# Shaping a nanobody against a VRR-NUC domain-containing protein

The starting design is a nanobody: QVQLVESGGGLVQVGGSLRLSCVVSGSVSKIIAMGWYRQAPGKRREMVADIDFDDDTEYAGSVKGRFTISRDNAKKTSYLQMNNVKPEDTGVYYCRLISEYDYWGQGTQVTVSS

Its target is a VRR-NUC domain-containing protein: MREKVVEQKLVSEVKKRGGICPKWVSPSFGGVPDRLVFLPKGKFGMVEVKAPGGKPRLLQVTRHKMFDGLGFKVHVLDSIEKIGEVLDAIETT

Numbering runs sequentially along each chain, without an antibody scheme. All structures and binding outcomes here are computed, not measured.

The binder sits against the target's lysine-rich N-terminal helix. In CDR1, Ile32 rests on target Val5, Gln8 and Lys9. In CDR2, Asp52, Asp54 and Asp56 form salt bridges with target Lys4. The CDR3 backbone hydrogen-bonds to target Lys9 and Lys16, while Arg96 pairs with target Glu81.

Each candidate makes substitutions in the incumbent, the best binder so far.

## Isoleucine 32 to arginine, aspartate 50 to asparagine, tyrosine 101 to leucine

Are these substitutions predicted to be deleterious to binding?

Result: Yes, deleterious. The candidate cannot be placed reliably. Arginine may be repelled by target Lys9, where Ile32 packs, though the other substitutions could contribute.

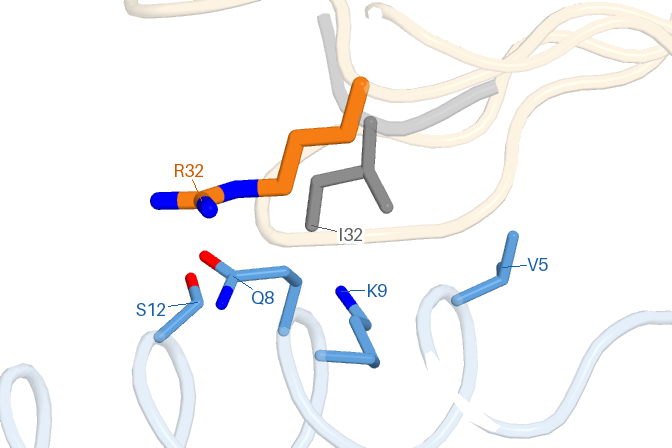
Isoleucine 32 to arginine, overlaid on the earlier pose (old side chain gray, new orange), with target Val5, Gln8 and Lys9 in blue. Each close-up shows one of several predicted models, with close polar atoms joined by dashes; some don't hold up in repeat predictions, and the text doesn't count them.

## Isoleucine 32 to tyrosine, glutamate 100 to tyrosine

Could you check whether these tyrosines give the target a stronger partner?

Result: No, a far weaker one is predicted. No dependable pose emerges. Two bulky rings may crowd the helix around target Lys9, which both original residues touch.

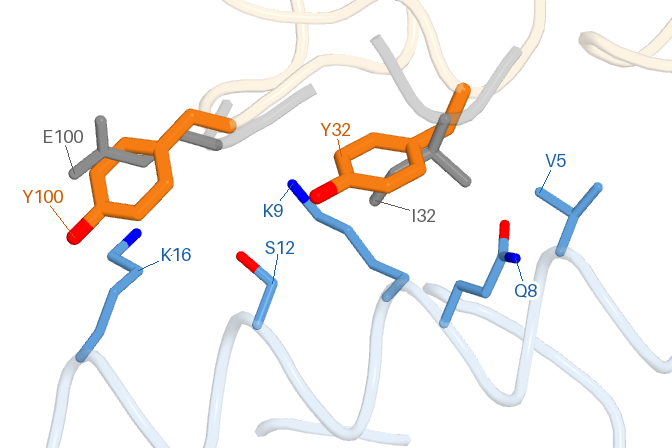
Isoleucine 32 and glutamate 100 to tyrosine, with target Val5, Lys9 and Lys16.

## Isoleucine 32 to threonine, aspartate 56 to glycine, tyrosine 101 to aspartate

How does this trio affect recognition of the target?

Result: Predicted recognition suffers greatly. The pose is uncertain, but glycine cannot keep Asp56's salt bridge to target Lys4, and threonine offers target Val5 less hydrophobic surface.

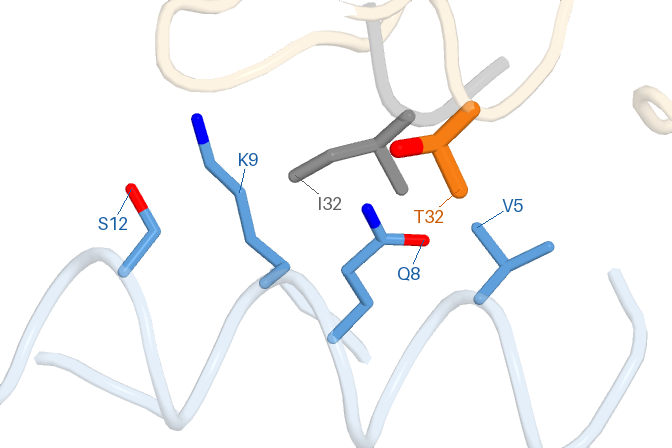
Isoleucine 32 to threonine, with target Val5, Gln8 and Lys9.

## Isoleucine 32 to phenylalanine, glutamate 100 to aspartate

Is this pair deleterious to binding?

Result: No, it is predicted to be about neutral, so the incumbent stays. Phe32 trades target Val5 for Ser12. Asp100 keeps the backbone bonds and exchanges packing on target Lys16 for a hydrogen bond to Ser12. Gains and losses may cancel.

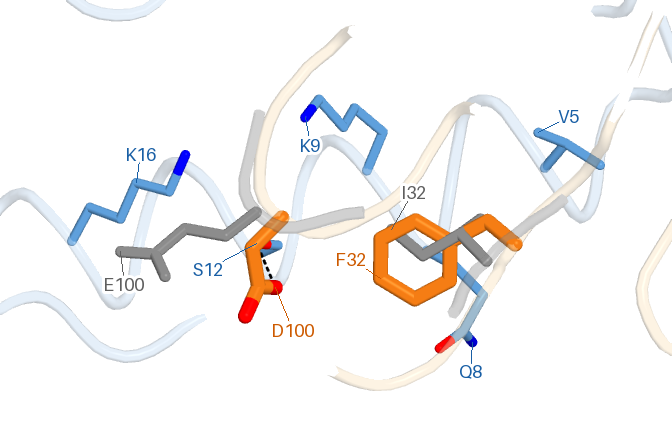
Isoleucine 32 to phenylalanine and glutamate 100 to aspartate, with target Lys9, Ser12 and Lys16.

## Lysine 30 to arginine, serine 99 to glycine, glutamate 100 to aspartate

Does this candidate make a stronger partner than the incumbent?

Result: Yes, a stronger predicted partner, and the new incumbent. Asp100 hydrogen-bonds to target Ser12, which Arg30 only grazes. Binder Asp102 leaves the like-charged target Glu81 and pairs with Lys9, perhaps because glycine lets the loop adjust.

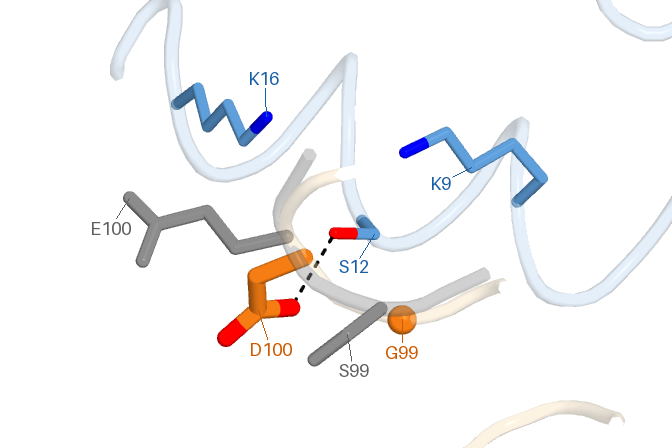
Serine 99 to glycine and glutamate 100 to aspartate, with target Lys9, Ser12 and Lys16.

## Isoleucine 32 to phenylalanine, tyrosine 101 to aspartate

Could you explain what these substitutions do to recognition?

Result: Modelled recognition looks essentially the same, and neither is kept. Phe32 again reaches target Ser12, and Asp101 replaces packing on Lys16 with a salt bridge. Possibly offsetting this, binder Asp52 loses target Arg2 and binder Phe53 loses target Gln8.

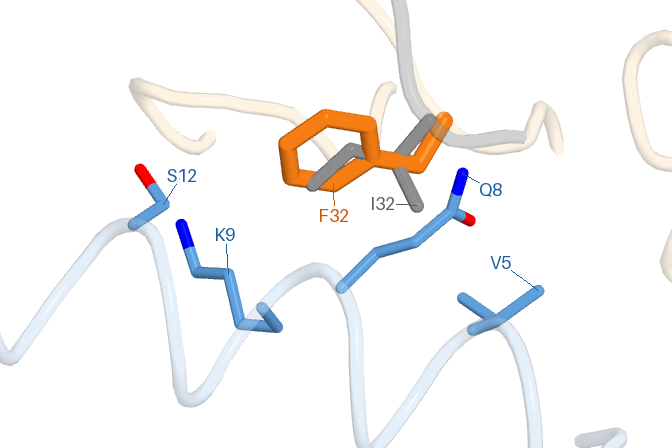
Isoleucine 32 to phenylalanine, with target Gln8, Lys9 and Ser12.

## Isoleucine 32 to aspartate, glutamate 58 to isoleucine

Is this combination expected to harm binding?

Result: Yes, severely. No trustworthy pose is found. A carboxylate probably suits target Val5 poorly, and isoleucine cannot reproduce Glu58's hydrogen bonds to the backbone of target Met1 and Arg2.

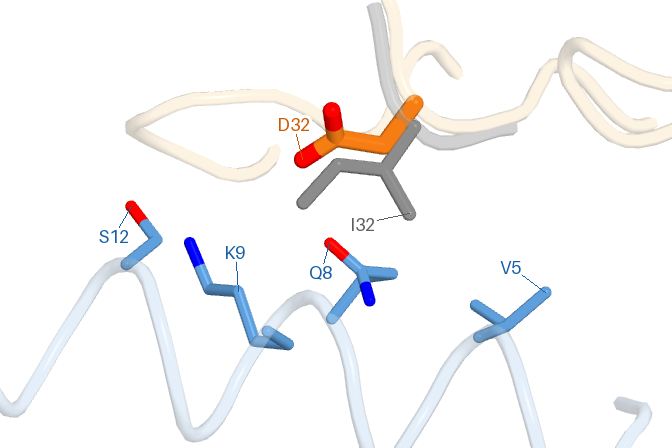
Isoleucine 32 to aspartate, overlaid on the earlier pose, with target Val5, Gln8 and Lys9.

## Arginine 30 to phenylalanine, glycine 99 to serine

Would these substitutions give the target a stronger partner?

Result: No, a weaker one is predicted. Position 30 remains peripheral. Ser99 keeps the backbone bond to target Lys9, but binder Asp100 loses target Ser12, and binder Asp102 abandons Lys9 to lie near Glu81 again.

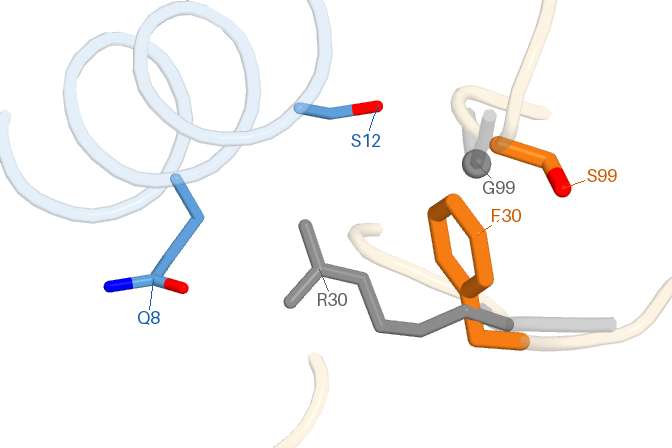
Arginine 30 to phenylalanine and glycine 99 to serine, with target Gln8 and Ser12.

## Serine 29 to glycine, isoleucine 32 to phenylalanine

What happens to recognition with this pair?

Result: Predicted recognition improves, and both carry forward. Phe32 shifts packing from target Val5 to Ser12, and binder Asp54 settles against target Lys4. Position 29 makes no lasting contact and earlier Phe32 candidates are neutral, so the contacts leave the gain largely unexplained.

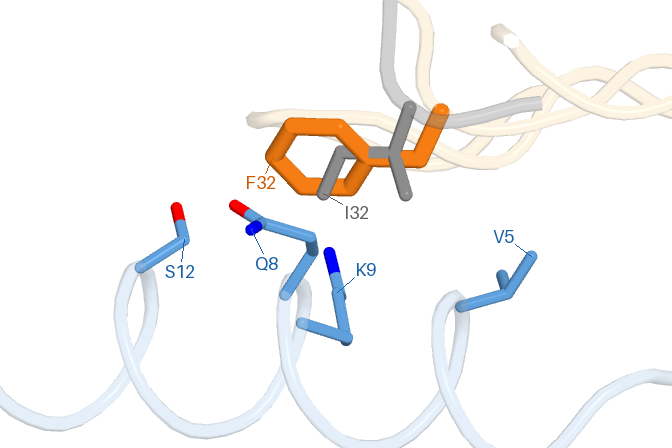
Isoleucine 32 to phenylalanine, with target Val5, Lys9 and Ser12.

## Glutamate 58 to aspartate, glycine 99 to serine

Are these changes deleterious to predicted binding?

Result: Yes, deleterious. The shorter Asp58 still bonds to the backbone of target Met1 but stops packing against Met1 and Arg2, although binder Asp50 now touches Met1. Ser99 keeps its bond to target Lys9 yet may restrict the loop.

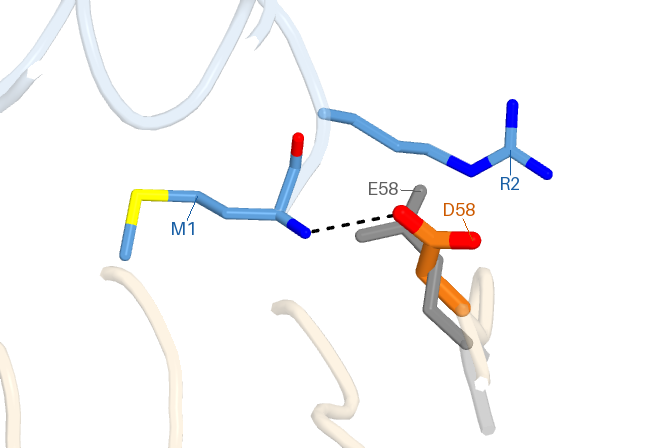
Glutamate 58 to aspartate, with target Met1 and Arg2.

## Aspartate 56 to serine, aspartate 100 to glutamate

Could you check whether this candidate is a stronger partner?

Result: No, it is predicted to be far weaker. Its placement is unreliable. Serine lacks the charge that pairs Asp56 with target Lys4, and glutamate may forfeit Asp100's bond to target Ser12.

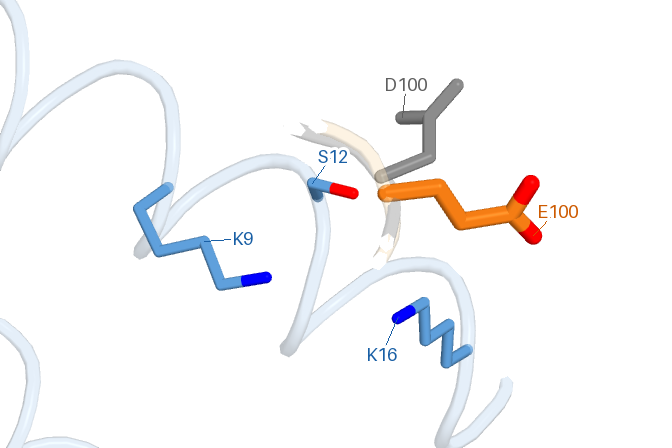
Aspartate 100 to glutamate, overlaid on the earlier pose, with target Lys9, Ser12 and Lys16.

## Alanine 33 to leucine, phenylalanine 53 to tryptophan

How do these larger side chains affect recognition?

Result: Modelled recognition improves, making this the incumbent. Leu33 keeps target Val5 and adds Met1, while Trp53 keeps target Lys4 and Gln8 and adds Val5. Fuller hydrophobic coverage seems to outweigh the packing lost by binder Asp54 and Glu58.

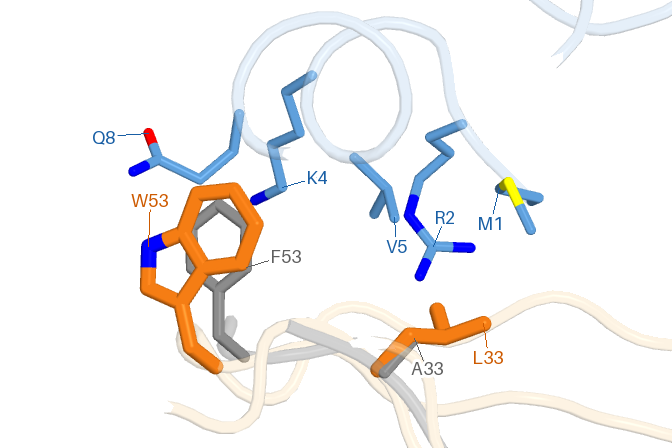
Alanine 33 to leucine and phenylalanine 53 to tryptophan, with target Met1, Lys4, Val5 and Gln8.

## Glycine 99 to serine, aspartate 100 to glutamate

Is restoring these starting residues deleterious to binding?

Result: Yes, in the prediction. The backbone bonds survive, but Glu100 leans on target Lys16 instead of bonding to Ser12. Binder Asp102 again exchanges its bridge with target Lys9 for likely repulsion from Glu81.

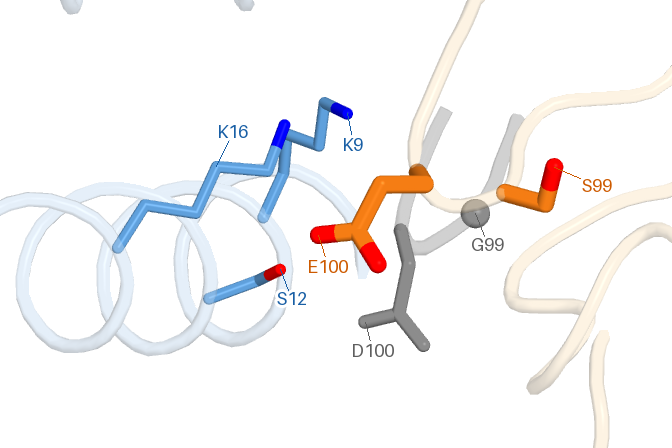
Glycine 99 to serine and aspartate 100 to glutamate, with target Lys9, Ser12 and Lys16.

## Glycine 99 to tyrosine, aspartate 100 to asparagine

Does the target gain a stronger partner from this pair?

Result: No, a much weaker one is expected. Without a convincing pose, explanations are tentative: tyrosine may not fit where glycine does, and asparagine removes a negative charge near target Lys9 and Lys16.

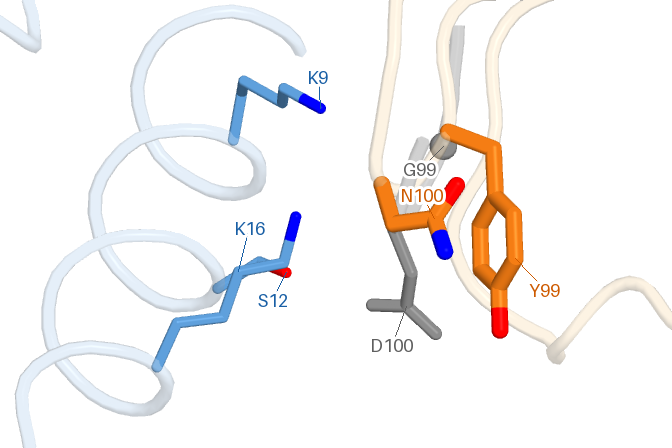
Glycine 99 to tyrosine and aspartate 100 to asparagine, overlaid on the earlier pose, with target Lys9, Ser12 and Lys16.

## Isoleucine 98 to valine, aspartate 100 to glycine

What do these smaller residues mean for recognition?

Result: Predicted recognition suffers. Val98 retains target Ile80 but touches Lys9 instead of Met1. Gly100 preserves the backbone bonds but has no side chain for target Ser12. Either loss could matter.

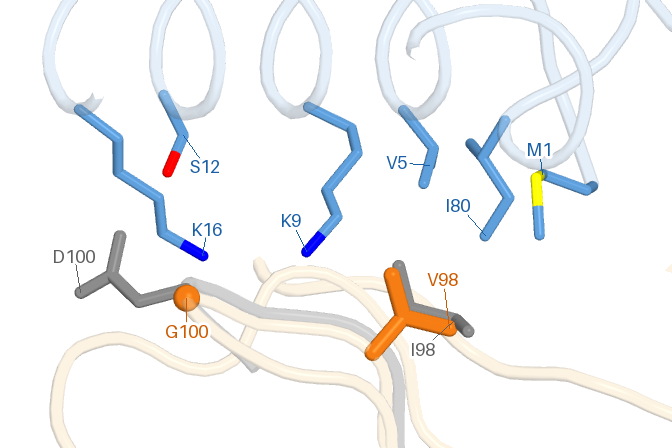
Isoleucine 98 to valine and aspartate 100 to glycine, with target Met1, Lys9, Ser12 and Ile80.

## Aspartate 52 to leucine, glutamate 58 to arginine

Is replacing these acids deleterious to modelled binding?

Result: Yes, deleterious. Leu52 packs against target Arg2, Lys4 and Val5 but gives up the salt bridges. Arg58 puts positive charge beside target Arg2, probably turning attraction into repulsion.

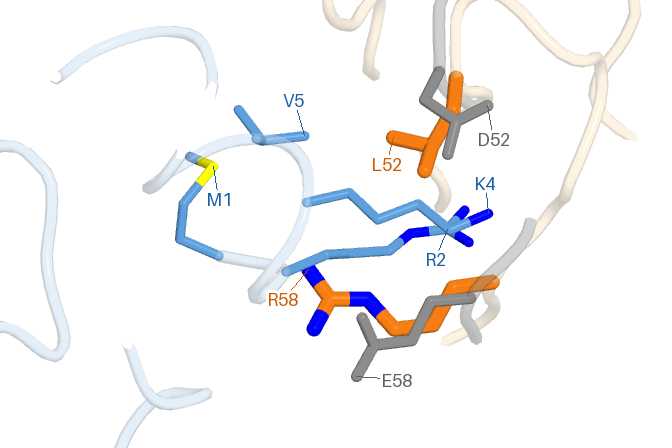
Aspartate 52 to leucine and glutamate 58 to arginine, with target Arg2, Lys4 and Val5.

## What does this target want from a binder?

The best design overall is the last incumbent: QVQLVESGGGLVQVGGSLRLSCVVSGSVGRIFLMGWYRQAPGKRREMVADIDWDDDTEYAGSVKGRFTISRDNAKKTSYLQMNNVKPEDTGVYYCRLIGDYDYWGQGTQVTVSS

It carries Gly29, Arg30, Phe32, Leu33, Trp53, Gly99 and Asp100. Its predicted binding is far better than the starting design's, with moderate confidence in the interface.

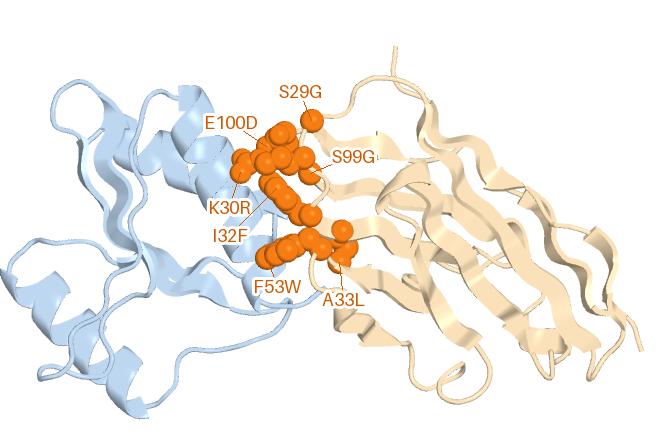
The final complex, with the target pale blue, the binder pale orange and side chains changed from the start as orange spheres.

No substitution is tested alone, so individual preferences are inferences. The predictions favor an acidic CDR2, with positions 50, 52, 54, 56 and 58 facing target Arg2 and Lys4. They also favor hydrophobic cover for the helix: phenylalanine or isoleucine at 32, and leucine at 33 together with tryptophan at 53.

In CDR3, the favored design keeps Arg96 against target Glu81 and Ile98 against target Ile80. Glycine at 99 with aspartate at 100 accompanies a bond to target Ser12 and a bridge from binder Asp102 to target Lys9.

The predictions argue against removing CDR2 acids, placing polar or charged side chains at 32, putting positive charge at 58, or enlarging Gly99.